# A nanobody against the loops of a Frankia FHA domain

The surface this nanobody covers, on an FHA domain-containing protein from Frankia, is mostly loop. Stretches rich in serine and glycine offer backbone for hydrogen bonding, a short helix presents a leucine, and arginines on a loop and a strand add positive charge.

Target sequence: MRTRSWAAEVAPDRAYFDRGDDGSAVFPANAASRLIPLTGARSLIGRRSRSLSISPRIDLSLDPEDTGVSRSHAVLDHPPGGPLTVTDLGSSNGTRLGDDLKLLVKGVAVELADGDRLYLGSWTRITFHAR

Starting nanobody: QVQLVESGGGVVQAGGSLRLSCAASGSISGYNMLAWYRQAPGNVRRLVAAIYTAAGLINYEDSVRGRFTISRDNAENTVSLQMNSLKPEDTAIYYCNVFKNGGSGSDDESSWGQGTQVTVSS

Structure prediction before any mutation:
Amino acid sequence: MRTRSWAAEVAPDRAYFDRGDDGSAVFPANAASRLIPLTGARSLIGRRSRSLSISPRIDLSLDPEDTGVSRSHAVLDHPPGGPLTVTDLGSSNGTRLGDDLKLLVKGVAVELADGDRLYLGSWTRITFHAR
Amino acid sequence: QVQLVESGGGVVQAGGSLRLSCAASGSISGYNMLAWYRQAPGNVRRLVAAIYTAAGLINYEDSVRGRFTISRDNAENTVSLQMNSLKPEDTAIYYCNVFKNGGSGSDDESSWGQGTQVTVSS
Repeated sequence: MRTRSWAAEVAPDRAYFDRGDDGSAVFPANAASRLIPLTGARSLIGRRSRSLSISPRIDLSLDPEDTGVSRSHAVLDHPPGGPLTVTDLGSSNGTRLGDDLKLLVKGVAVELADGDRLYLGSWTRITFHAR
Repeated sequence: QVQLVESGGGVVQAGGSLRLSCAASGSISGYNMLAWYRQAPGNVRRLVAAIYTAAGLINYEDSVRGRFTISRDNAENTVSLQMNSLKPEDTAIYYCNVFKNGGSGSDDESSWGQGTQVTVSS
């Protein structure tokens, strides 16, 4: 049985930010990328809410916060022996795949490959690495 | 903003079953997440089960997986929780919640019921 190990690299993306029209958003100059191991079968992408018990594995409420990302934005599924997939859970601003920024259909799982990039919120890029 | 009323709580012996119901005053089809939470004596309120409505995905707290089933009925605007094989540690006030991600320039929307007590005696 072969089990892949995945990680998510979260970084601000200037080109993506410049495409957007969020008048209140500020690009986080000097923010470093973060590498987040995906250790469970399901990982939430979003922003933390203590009152709703939302504790995302990929948490965009940490400094710097991307308020264009929804609290319950998208989910990553990686069942044992299966592919990594992403599903938009009904985000306000959508989830986009690849350099074409193709908008994912909400509720429809999409398989991710090594090196695939997601764009969400005002400035967030997530790059997926298979190990 | 919808109002939520839970029902179906009560006292049951360990190993028994209860079905909780949450009636909404309006449409639940516009919410991103429909959920049941519980709060045991002396503890914080925590998620038991959720439906992510766009995907139809269901998530359960590990301790209830295989015993509890969350469901919804958009036509009757209800969210239900079937609880089987109940244990004393399931004793809590159970709350229904609906949640919608906020849009640009607006806050998230969340509504809570008043809660219904479930007591599981050994």

All structures and binding changes here are computed rather than measured, and reflect how a prediction model judges each mutant's interface. Numbering runs sequentially along each chain, without an antibody scheme. Target residues are always called so, and the rest belong to the nanobody.

At the start, Asn101 in CDR3 lies against target Ser70 and hydrogen-bonds to the backbone of target Ser72 and Gly90. The Gly102 backbone bonds to target Ser92, and Asp108 forms a salt bridge with target Arg71. Tyr37 and Phe99 cover target Leu52, Asn32 in CDR1 meets target Gly90, and CDR2 spans target Arg42, Leu89 and Gly107. Each mutant is made from, and compared with, the best design so far, the incumbent.

## CDR2 and the central loops

Ala54→Leu is predicted to bind more tightly. The alanine only grazes the target's 88–90 stretch, Lys106 and Gly107, whereas leucine rests against target Lys106. A lysine's long hydrocarbon stem is a reasonable partner for leucine, which may outweigh the loss of Asn32's hydrogen bond to the target Gly90 backbone. Leu54 is carried forward.

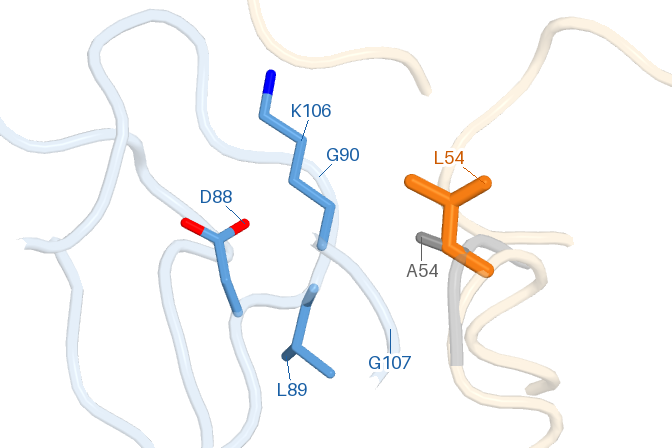
Ala54→Leu near target Leu89, Lys106 and Gly107, with the old side chain gray, the new one orange and target residues blue. These views use one predicted model apiece and draw its polar contacts as dashes; the text follows the consensus of the predictions, so the two can differ.

Leu54→Ile/Leu57→Val comes out behind in the prediction. Isoleucine still reaches target Lys106, but valine gives up most of Leu57's contact with target Arg42. Lost reach at 57 is a plausible cause, though the altered branching at 54 could also matter.

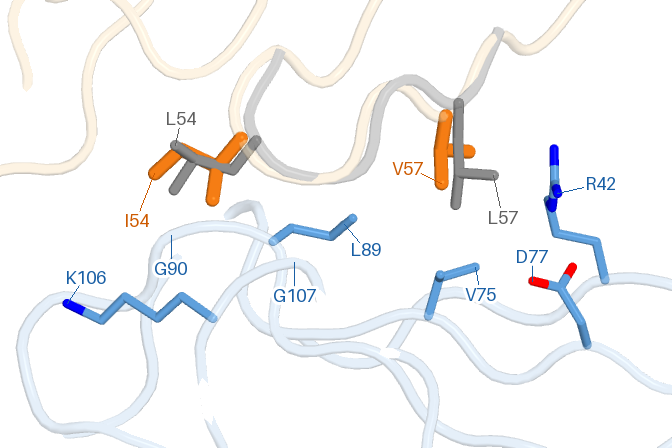
Leu54→Ile/Leu57→Val with target Arg42, Leu89 and Lys106.

Leu54→Ala/Asn101→Leu is expected to hurt badly. The model cannot place this mutant reliably, so there are no new contacts to read. It removes the leucine that met target Lys106, along with an amide suited to bonding with the target's backbone, and their shares of the loss cannot be separated.

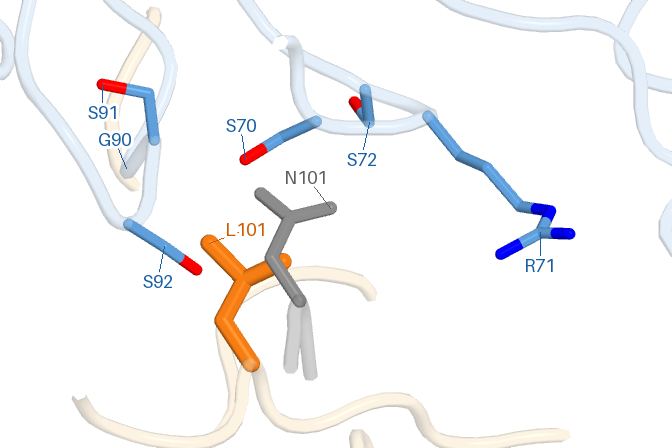
Asn101→Leu, laid onto the earlier design's pose, with target Ser70, Ser72 and Gly90.

With Tyr52→Ile/Ser110→Arg, predicted binding is weaker. Isoleucine keeps the tyrosine's contact with target Leu89. Arginine leans on target Leu52, which serine hardly reached, and hydrogen-bonds to target Ser51, but it brings positive charge close to target Arg71. Asn32 regains its bond to target Gly90, while the backbones of Arg45 and Ile58 lose theirs to target Ser53 and Arg42. Repulsion and the lost bonds may outweigh the gains.

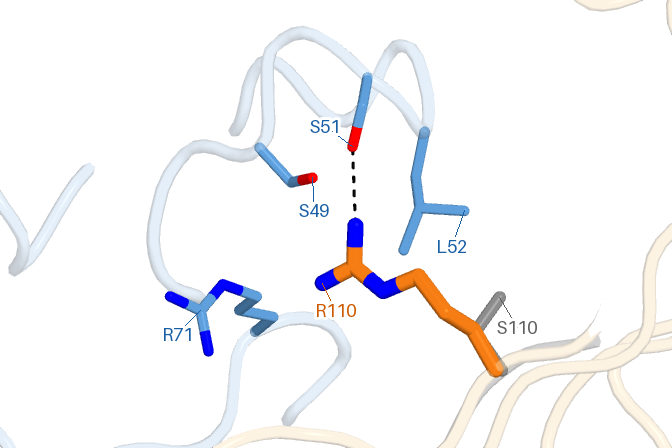
Ser110→Arg among target Ser51, Leu52 and Arg71.

## Around the target's Leu89–Ser92 loop

Gly30→Asn/Gly103→Pro comes out ahead in the prediction and becomes the incumbent. Position 30 has no lasting target contact in either form, and proline, like glycine, only brushes target Ser92. The contacts do not explain the gain, though replacing flexible glycines might steady the binding loops.

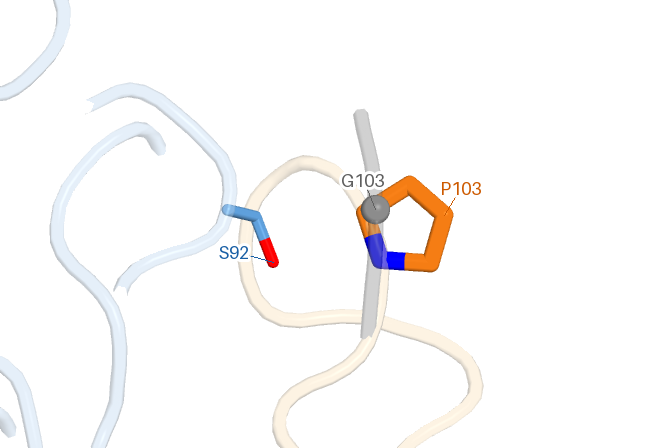
Gly103→Pro beside target Ser92.

Tyr52→His/Ala55→Thr is predicted to bind far more weakly. Histidine stays against target Leu89, and threonine keeps alanine's contact with target Gly107 while adding target Thr87. No lost contact accounts for the drop. Perhaps a smaller, more polar ring covers the leucine less well, or a branched residue at 55 is awkward so near the target's backbone.

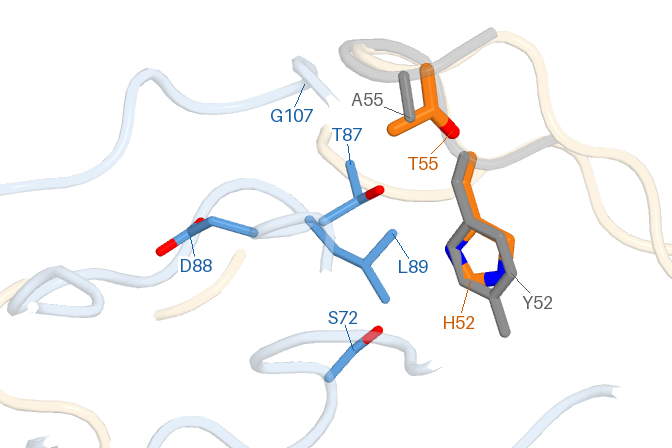
Tyr52→His/Ala55→Thr with target Thr87, Leu89 and Gly107.

The prediction puts Asn32→Leu/Ser104→Gly far behind. Leucine lies on target Gly90 as asparagine did. Ser104 skims several target residues, of which glycine still touches Thr67 and Ser92. These modest changes explain little, although lost polarity at 32 or a looser CDR3 could contribute.

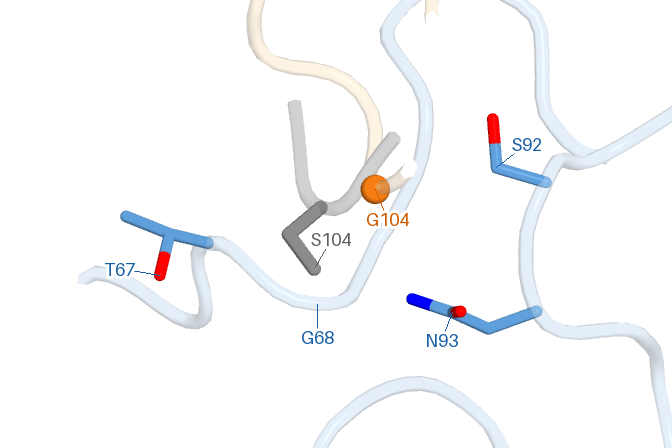
Ser104→Gly near target Thr67, Gly68, Ser92 and Asn93.

## CDR3 at target Leu52 and Arg71

Phe99→Gly/Ser104→Asn is expected to hurt. The nanobody adopts a different pose, with Gly99 in faint contact with target Arg42 and Asn104 with target Arg57. Removing the ring that covered target Leu52 may release a hydrophobic anchor, but it is not the only change.

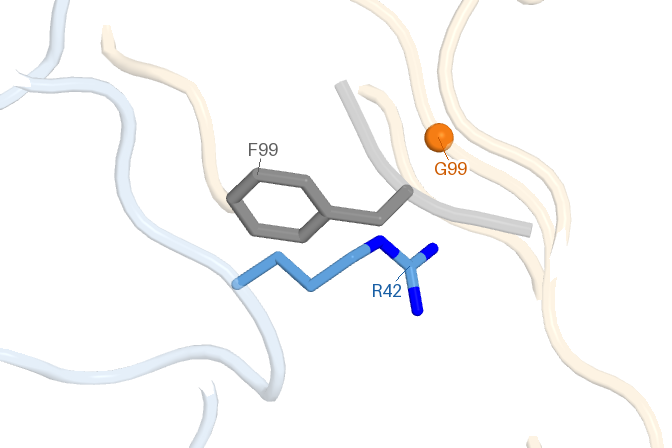
Phe99→Gly and target Arg42, with the old binder laid onto the new pose.

For Ser106→Gly/Ser110→Thr, the model predicts tighter binding, and both mutations are kept. Position 106 has no persistent target contact before or after, and threonine touches target Leu52 only lightly, as serine did. With no new interaction to point to, an effect on CDR3's conformation is only a guess.

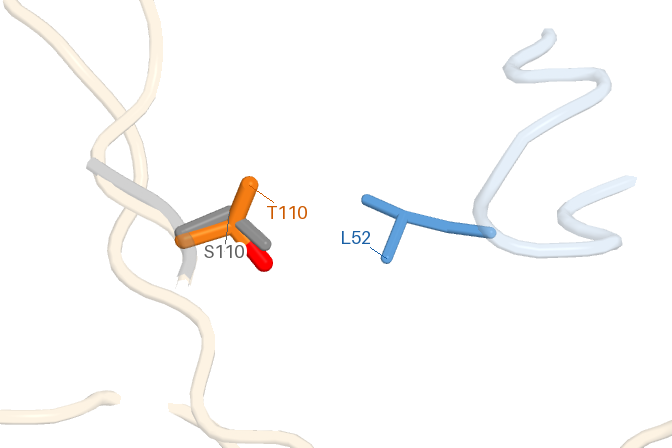
Ser110→Thr beside target Leu52.

Phe99→Met/Asp108→Asn falls far behind in the prediction. Methionine still meets target Leu52, and Asn108 rests against target Arg71, but a neutral amide cannot keep the salt bridge. Gly105 gains a backbone bond to target Thr67, while Asn59 loses its bond to target Arg42, Asn101 its packing against target Ser72, and Trp112 its packing against target Leu52. The missing charge pair is a natural suspect, though the ring is gone too.

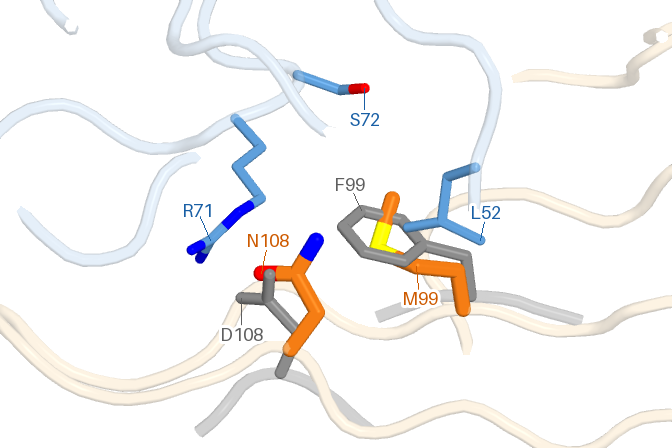
Phe99→Met/Asp108→Asn with target Leu52, Arg71 and Ser72.

## The contacts at target Gly90 and Arg42

Asn32→Gly/Pro103→Ile is predicted to bind more weakly. Glycine gives up the contact with target Gly90, while isoleucine stays at the fringe of target Ser92, as proline did. Either the missing side chain or the loss of proline's backbone restraint could be responsible.

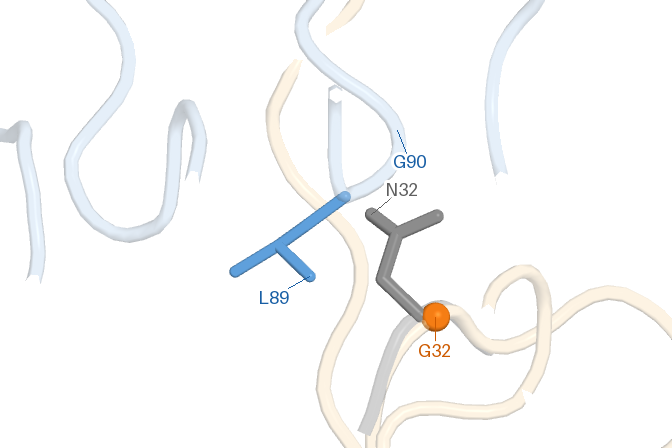
Asn32→Gly near target Leu89 and Gly90.

Asn32→Gly/Phe99→Leu is expected to hurt a great deal. Position 32 leaves target Gly90 and merely grazes target Leu89, while leucine takes over the contact with target Leu52. New backbone bonds form to target Ser92 and Thr67, but Asn59's bond to target Arg42 and Asn101's packing against target Ser72 disappear. As with methionine, simply touching target Leu52 may not replace an aromatic ring.

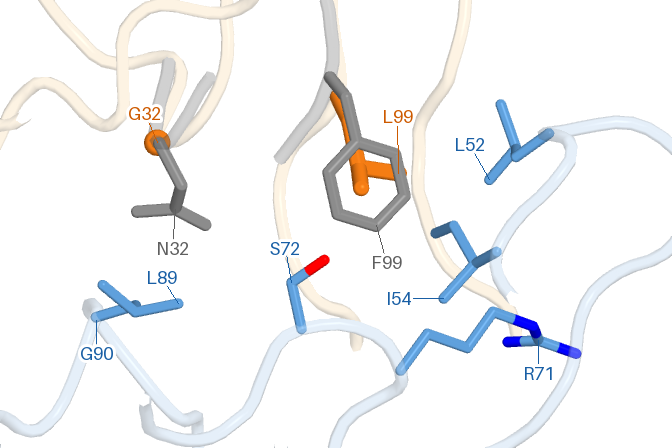
Asn32→Gly/Phe99→Leu with target Leu52, Leu89 and Gly90.

Leu57→Gln/Asn97→Arg comes out far behind in the prediction, with no trustworthy placement on the target. In the incumbent, Leu57 lies along target Arg42 and Asn97 just reaches target Leu52. Making the first polar and the second bulky and charged could disturb either site.

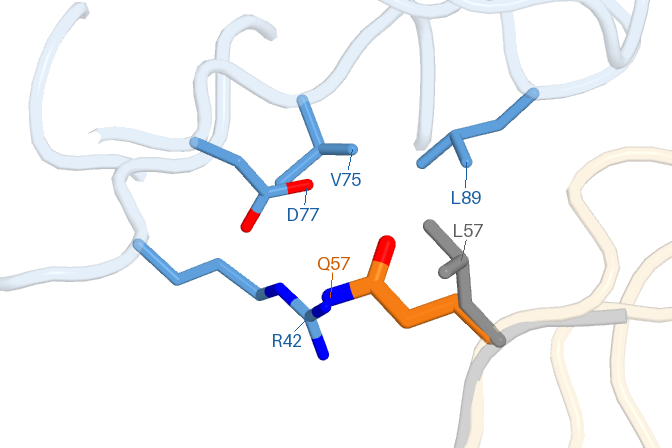
Leu57→Gln, laid onto the earlier design's pose, with target Arg42, Val75, Asp77 and Leu89.

Asn32→Leu on its own weakens predicted binding. Both side chains sit against target Gly90, so a polar amide may simply suit this patch of backbone better. The larger drop when Ser104→Gly accompanied it suggests a cost for that mutation too, although the incumbents differed.

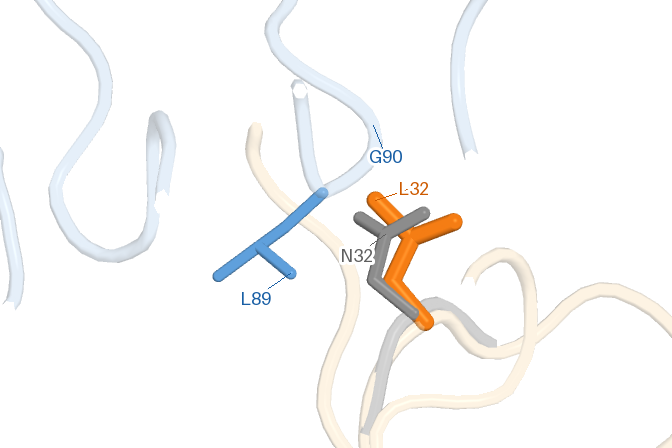
Asn32→Leu beside target Leu89 and Gly90.

## CDR3 between the target's serine-rich loops

Asn101→His is predicted to bind much more weakly. Histidine preserves the contacts with target Ser70 and Ser72 and the bonds to the backbone of target Ser72 and Gly90. Elsewhere, Ser104 gains a bond to target Asn93 and Asn59 loses its bond to target Arg42. The local contacts do not explain so large a loss, but accommodating the ring may shift the wider interface.

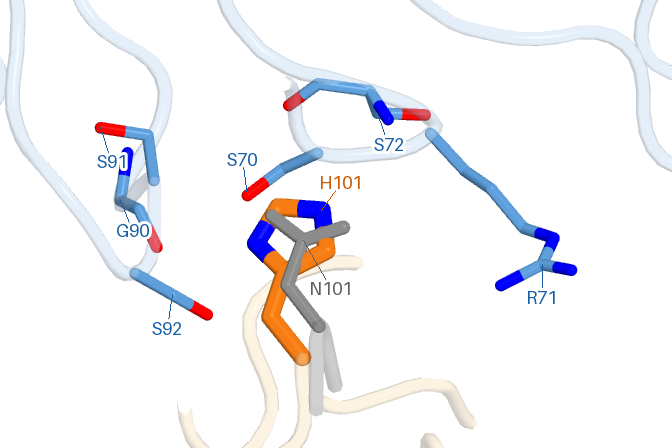
Asn101→His among target Ser70, Ser72 and Gly90.

Pro103→Gly/Thr110→Ser trails the incumbent in the prediction. The glancing contacts with target Ser92 and Leu52 are unchanged. Both mutations restore starting residues, so at least one of Pro103 and Thr110 appears useful, perhaps by shaping the loop.

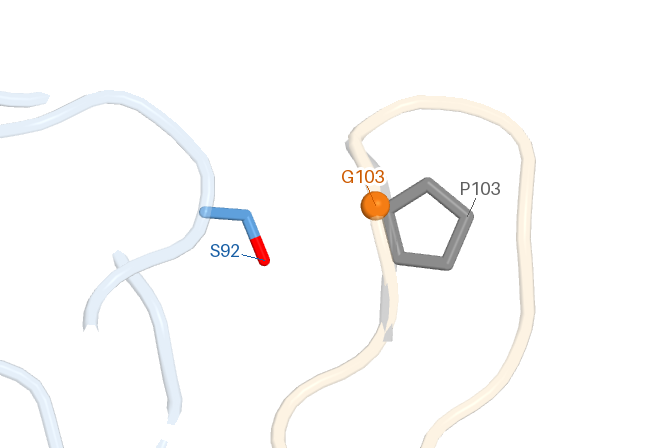
Pro103→Gly beside target Ser92.

Asn32→Ser/Gly102→Tyr is expected to hurt severely. Serine trades the contact with target Gly90 for a faint one with target Leu89. Tyr102 keeps the backbone bond to target Ser92, but neighbouring Asn101 no longer nestles against target Ser72. The loop may need glycine's small size or flexibility, though the change at 32 clouds that reading.

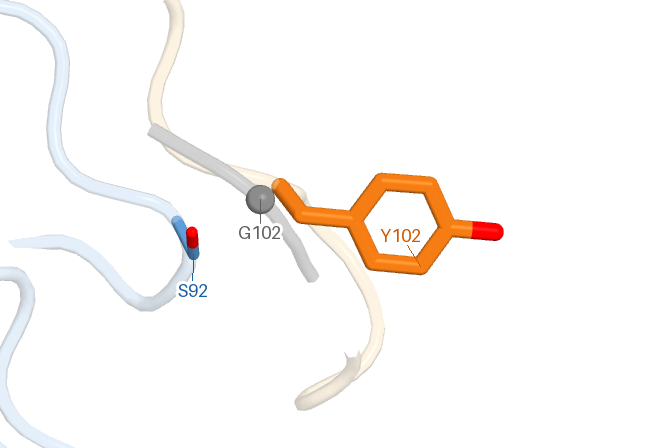
Gly102→Tyr beside target Ser92.

Asn101→Asp lands far behind in the prediction. Aspartate stays against target Ser70 but loses the bonds to the backbone of target Ser72 and Gly90. It instead contacts target Arg71, bonding to that residue's backbone, and bonds through its own backbone to target Ser92. Asn32 regains its bond to target Gly90 and Phe99 reaches target Arg71, without making up the loss. Aspartate's side chain cannot donate hydrogen bonds as asparagine's does. Taken with histidine and leucine, this suggests a site for a compact, neutral donor.

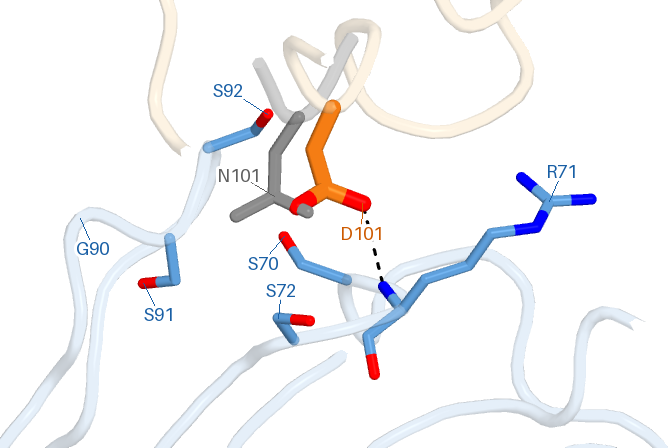
Asn101→Asp among target Ser70, Arg71, Ser72, Gly90 and Ser92.

## The whole interface

The best design carries Gly30→Asn/Ala54→Leu/Gly103→Pro/Ser106→Gly/Ser110→Thr. It comes out far ahead of the start in the prediction, and its interface is modelled with confidence.

Final sequence: QVQLVESGGGVVQAGGSLRLSCAASGSISNYNMLAWYRQAPGNVRRLVAAIYTLAGLINYEDSVRGRFTISRDNAENTVSLQMNSLKPEDTAIYYCNVFKNGPSGGDDETSWGQGTQVTVSS

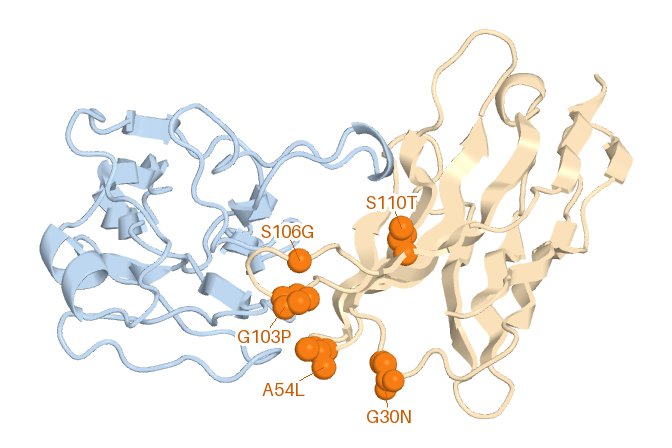
The final complex, with the target pale blue, the nanobody pale orange and the side chains that differ from the start as orange spheres.

Most clearly, the predictions favor asparagine at 101, bonding to the backbone of target Ser72 and Gly90, where even histidine and aspartate are poor substitutes. Single mutations also support asparagine over leucine at 32, against target Gly90, and leucine over alanine at 54, against target Lys106.

Paired mutations argue less directly for an aromatic Phe99, which joins Tyr37 and Trp112 around target Leu52, and for an acidic Asp108 opposite target Arg71. In CDR2 they favor Tyr52 on target Leu89, a small Ala55, and Leu57 along target Arg42, which Asn59 and the Ile58 backbone also hold. CDR3 fares best in the model with Gly102, Pro103 and Thr110.

The changes to avoid appear to be trimming the hydrophobic contacts, neutralizing Asp108, placing positive charge near target Arg71, and adding bulk at 101 or 102. On this surface, keeping or adding a contact is often not enough to preserve predicted binding, and the side chain's size and polarity seem to matter as well.